The binder covers a largely helical surface of large ribosomal subunit protein uL29 from the Parcubacteria group, where exposed aliphatic side chains lie among acidic and basic ones, together with the nearby N terminus. The binder is a nanobody, numbered sequentially along its chain. All structures and binding effects here are computed, not measured, and may be mistaken.

Target, possibly a single domain of the protein: MDFQDISKKSKEDLQTLLSEQREELRELRFKLAANQLKSVRKVRVARNTIARIQTRLKQMQSEETTTA

Starting binder: QVQLQESGGGLVQAGGSLRLSCAASGHSVSSYAFGWFRQAPGKEREFVGAIFRSGGFTSYADSVKDRFTISRDNAKNTVYLEMNNLKPEDTAVYYCAADEFAPGGTYRPDDYDYWGQGTQVTVSS

Each mutant is compared with its parent, the best design up to that point. Changed positions always belong to the binder.

Mutant 1 combines S to R at position 31, G to H at position 55, F to L at position 101 and T to E at position 106. Together they increase predicted affinity, and this mutant becomes the parent. In CDR3, E106 forms salt bridges with target R41 and R44, whereas threonine only grazed target V45. L101 keeps the phenylalanine's packing against target E27, L28 and K31 and adds a backbone hydrogen bond to K42. In CDR2, H55 rests on target T16 and hydrogen-bonds to E20, which glycine hardly reached. Position 31, in CDR1, makes no lasting contact either way. No single change can be credited.

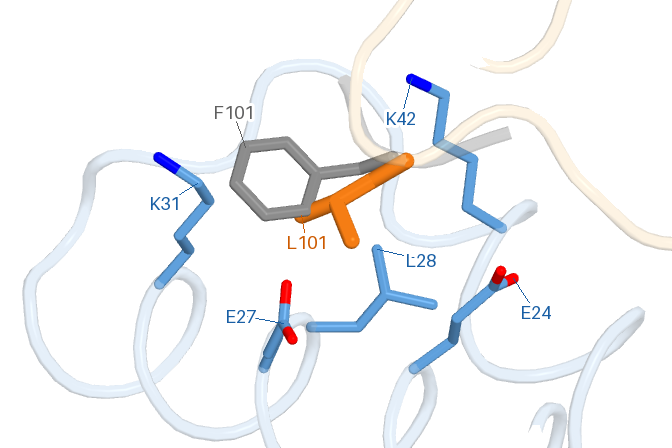
F to L at position 101 beside target E24, E27, L28, K31 and K42, with the old side chain gray, the new one orange and target residues blue. The close-ups each come from a single predicted structure, whose polar contacts are dashed; the text counts only contacts that most of the models share.

For mutant 2, D to G at position 99, the predicted direction of binding is downward. The parent's aspartate pairs with target K42, and glycine has no charge to offer. The mutant cannot be placed reliably on the target, so the cost of that salt bridge is an inference.

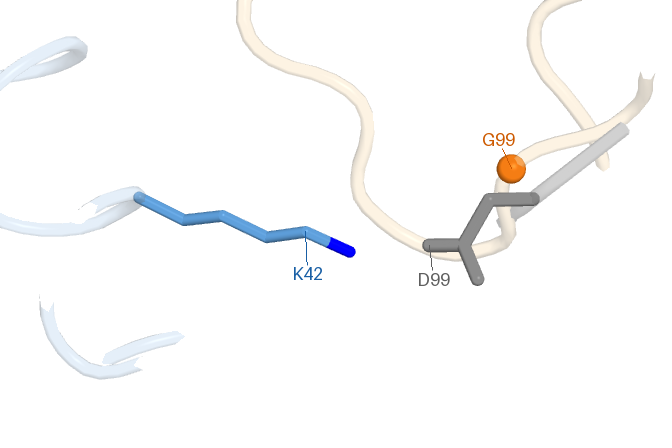
D to G at position 99, with target K42.

Mutant 3, D to Y at position 113, counts as about neutral for predicted binding, and the parent stays. A salt bridge with target K38 gives way to a glancing contact, while binder P103 gains packing on target L28 and A46. This bridge may be dispensable, or its loss may be offset.

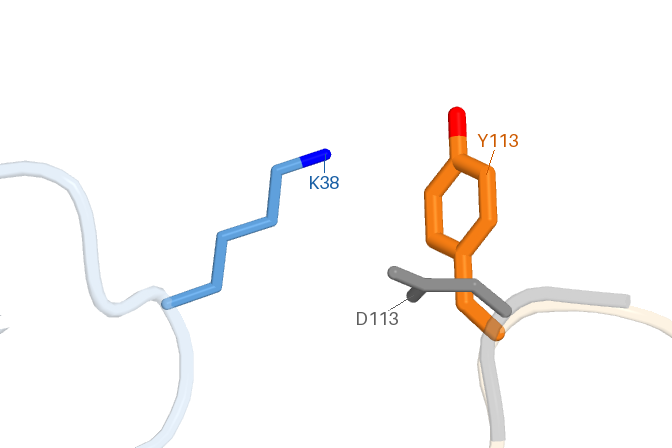
D to Y at position 113, with target K38.

In mutant 4, R to E at position 108 decreases predicted affinity. The arginine lies against target R41 despite their like charges, so an acid might seem the better partner. The mutant's binding geometry is uncertain. Arginine's packing may be worth more than the repulsion costs, or another acid may crowd binder E106 and D111.

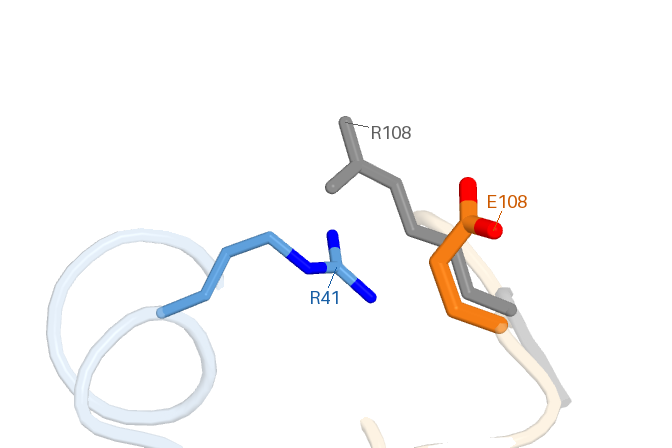
R to E at position 108, with target R41.

Mutant 5 carries F to L at position 57, D to E at position 99, G to A at position 104 and D to N at position 111. Predicted binding moves downward. In the parent, F57 lies across target K9, D13, T16 and L17, the G104 backbone bonds to that of target M1, and D99 and D111 pair with target K42 and R41, respectively. No dependable complex emerges, and the loss cannot be assigned to one change.

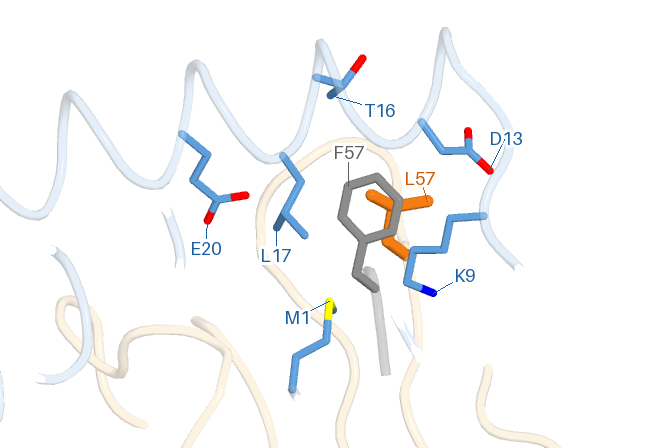
F to L at position 57, with target M1, K9, D13, T16, L17 and E20.

Mutant 6, L to W at position 101, is a setback for predicted binding. Leucine fits against target L28 and the flanking E27 and K31, while tryptophan yields no trustworthy placement. Because the site accommodates both phenylalanine and leucine, the indole may simply be too large.

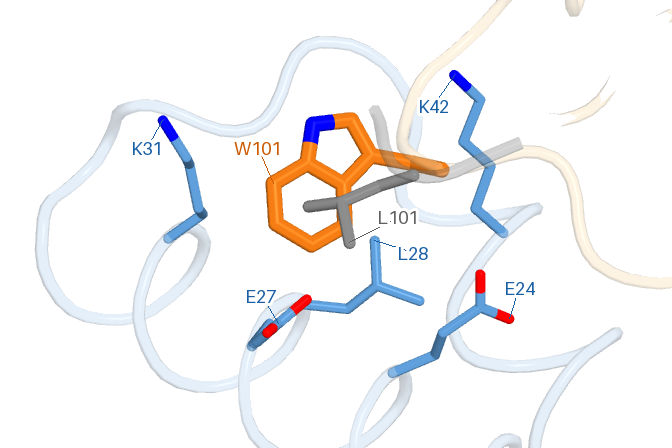
L to W at position 101, with target E24, E27, L28, K31 and K42.

Mutant 7 combines F to W at position 57, D to E at position 99, G to R at position 104 and D to S at position 111. The set sharply decreases predicted affinity. Its arrangement on the target is unresolved, but it adds bulk at 57 and 104, lengthens the acid facing target K42 and removes an acid facing target R41. Any of these could contribute.

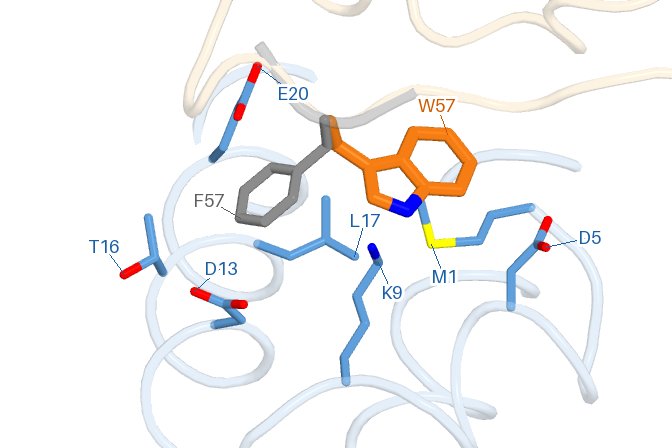
F to W at position 57, with the mutant laid onto the parent's pose and target M1, D5, K9, D13, T16, L17 and E20 drawn.

With mutant 8, S to F at position 59, the computed trend in binding is downward. Serine's hydrogen bond to target D5 is exchanged for packing on target M1, and binder E106 loses its bridge to target R44. The nonpolar contact apparently does not compensate.

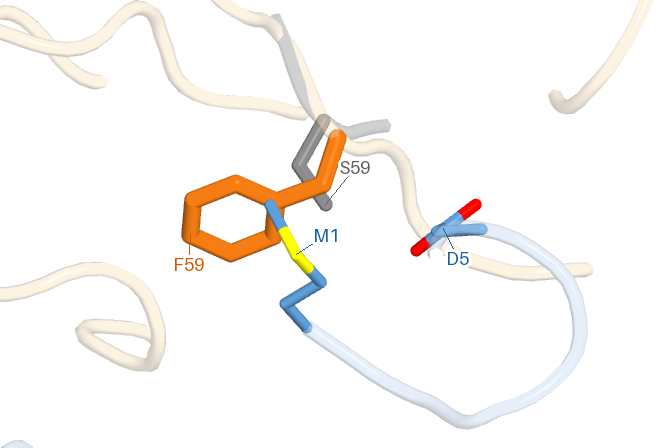
S to F at position 59, with target M1 and D5.

Mutant 9, S to G at position 59, is also unfavorable for predicted binding. Glycine cannot supply the hydroxyl that meets target D5, and the modelled complex is unreliable. Losses with both a larger and a smaller residue suggest that the hydrogen bond itself matters.

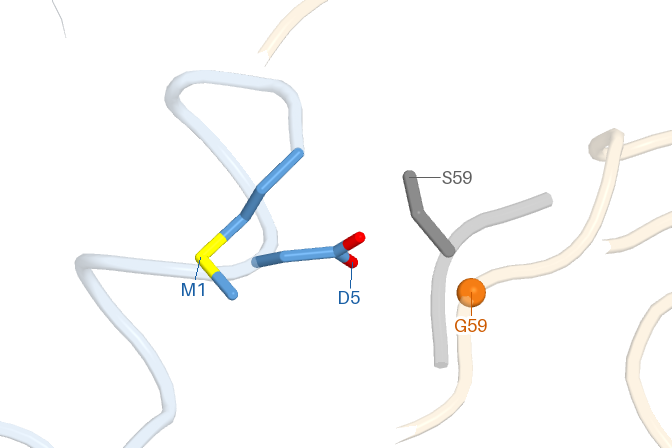
S to G at position 59, with target M1 and D5.

In mutant 10, G to D at position 104 lowers predicted affinity. The parent's glycine lies close enough to target M1 for their backbones to bond. The mutant has no well-defined position, and a charged side chain may be hard to fit at such close range.

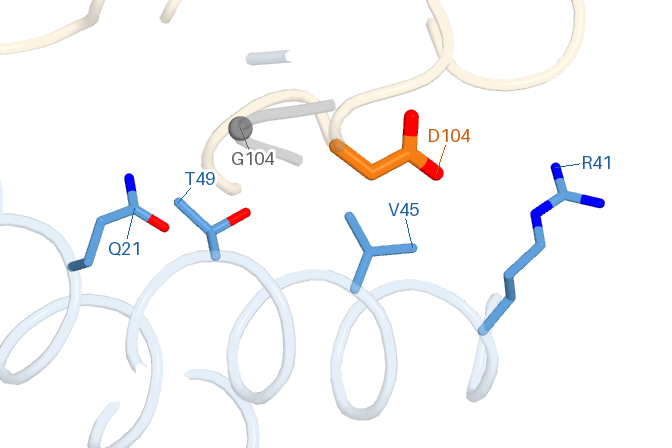
G to D at position 104, with target Q21, R41, V45 and T49.

For mutant 11, G to S at position 104, predicted binding again points downward. Serine retains the backbone bond to target M1 and adds a hydrogen bond to Q21, although binder F52 and S54 lose contacts with target E20. The local contacts do not explain the decline. With every replacement tried here faring worse, the loop may need glycine's small size or flexibility.

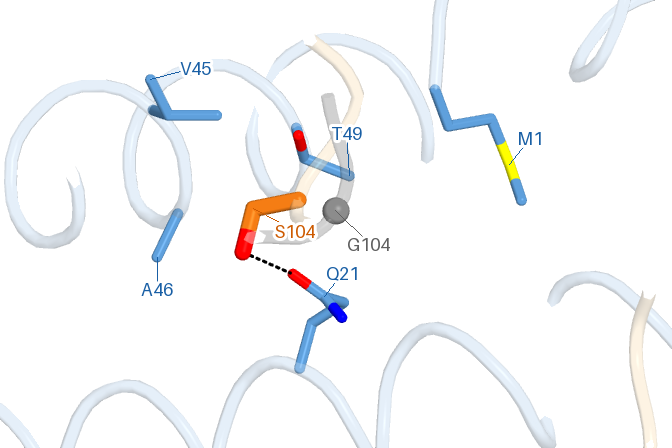
G to S at position 104, with target M1, Q21, V45, A46 and T49.

Mutant 12, S to G at position 54, rates as a gain for predicted binding and becomes the parent. Serine's packing and backbone bond to target E20 dwindle to a slight touch, and binder H55 now bonds to E20 through a backbone hydrogen bond. Binder P103 gains packing on target L28 and A46, while G104 loses its bond to target M1. Glycine may let CDR2 settle differently, though the contacts give no clear cause.

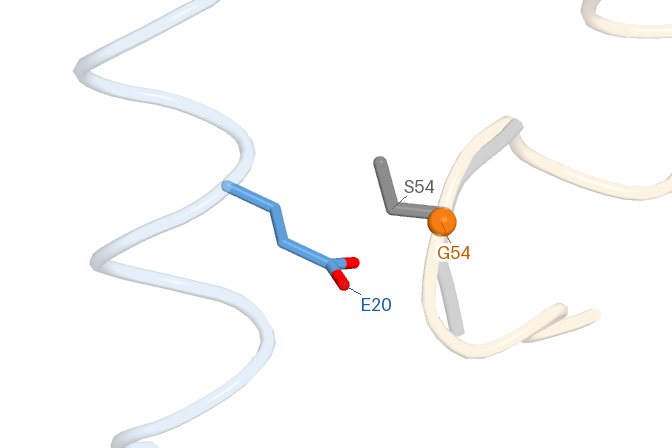
S to G at position 54, with target E20.

In mutant 13, F to L at position 52 increases predicted affinity, and the change is carried forward. The ring packed against target M1 and L17, which leucine only brushes. Meanwhile, binder R53 gains a salt bridge with target E24, and the G105 backbone bonds to that of target M1. Less bulk plausibly allows these neighbors a closer approach.

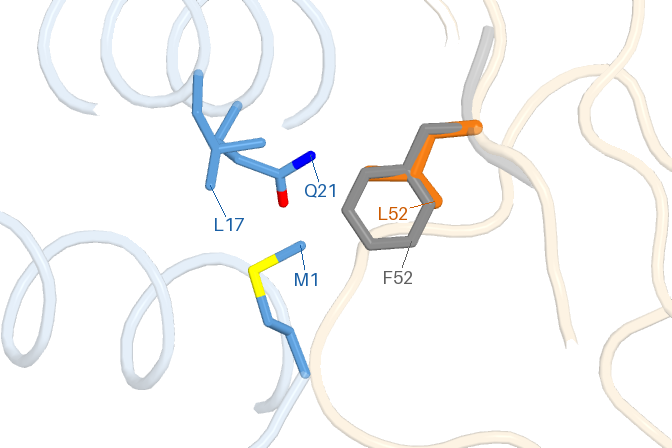
F to L at position 52, with target M1, L17 and Q21.

For mutant 14, D to W at position 99, the predicted direction is steeply downward. Tryptophan makes only marginal contact with target K42, the salt bridge is gone, and binder Y107 loses its hydrogen bond to the target M1 backbone. Together with the glycine result, this suggests a need for the charge pair.

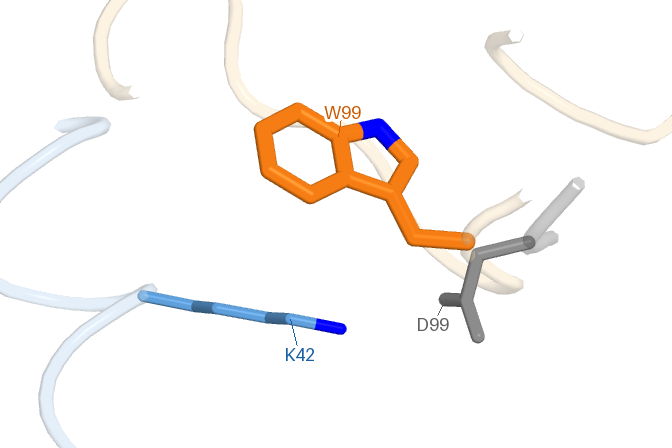
D to W at position 99, with target K42.

Mutant 15, G to N at position 105, amounts to a loss for predicted binding. Asparagine leans on target M1 in place of the backbone bond, and hydrogen bonds from binder S59 to target D5 and from binder G104 to target T49 disappear. A side chain here seems to displace the surrounding contacts.

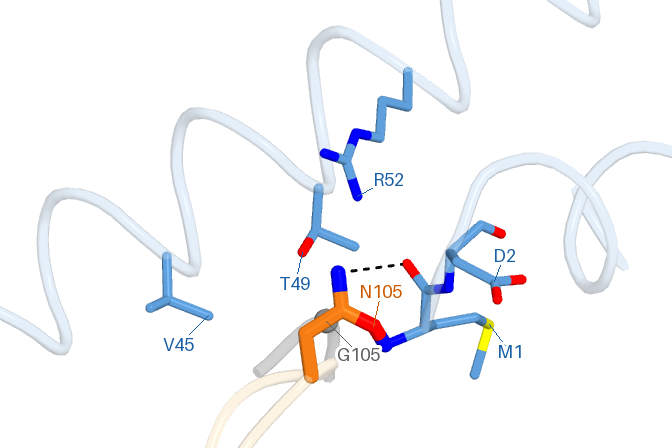
G to N at position 105, with target M1, D2, V45, T49 and R52.

In mutant 16, G to R at position 105 greatly decreases predicted affinity. Arginine reaches target V45 but brings positive charge near target R41. The backbone bond to target M1 is lost, as are binder S59's bond to target D5 and binder P103's packing on target L28 and A46. Repulsion probably compounds the crowding.

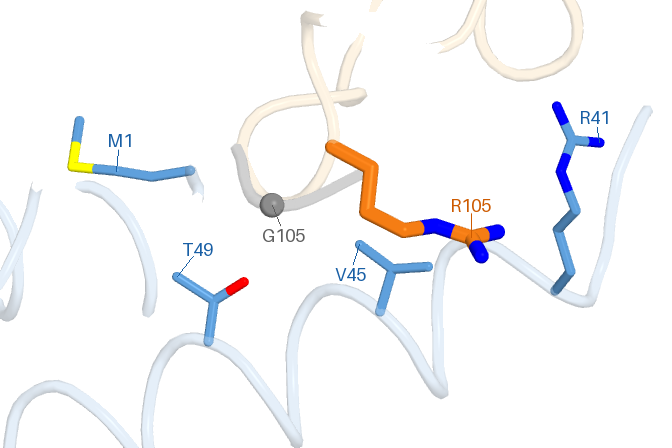
G to R at position 105, with target M1, R41, V45 and T49.

The best design is mutant 13, which differs from the start by R31, L52, G54, H55, L101 and E106. It is predicted to bind far better than the starting binder, with moderate confidence in the modelled interface.

Its sequence is: QVQLQESGGGLVQAGGSLRLSCAASGHSVSRYAFGWFRQAPGKEREFVGAILRGHGFTSYADSVKDRFTISRDNAKNTVYLEMNNLKPEDTAVYYCAADELAPGGEYRPDDYDYWGQGTQVTVSS

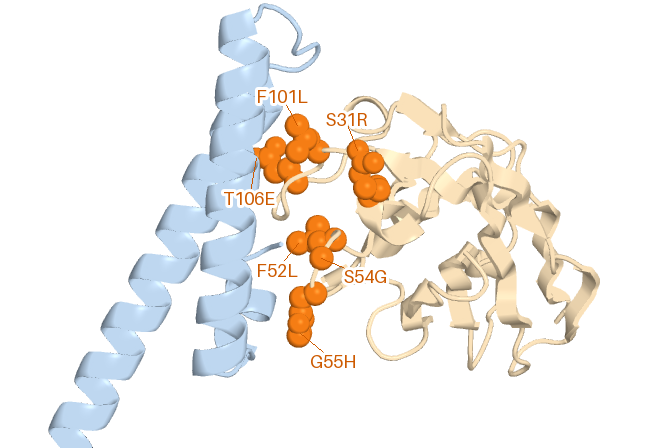
The whole final complex, with the target pale blue, the binder pale orange and side chains that differ from the start as orange spheres.

The predictions favor a binder whose CDR3 presents acids to the target's basic patch, with D99 facing K42 and both E106 and D111 facing R41. Of these, only D99 is tested alone. Binder L101 and P103 supply compact nonpolar packing around target L28, V45 and A46, and glycines at 104 and 105 allow backbone bonds to target Q21, T49 and M1. In CDR2, the preferred residues are serine at 59 for target D5 and the smaller L52 and G54, while R53 pairs with target E24 and E27, and H55 and F57 cover the helix around target T16. Binder position 113 tolerates tyrosine. The predictions disfavor removing the acid at 99 or the hydroxyl at 59, tryptophan at 101, side chains at 104 or 105, and reversing the charge at 108.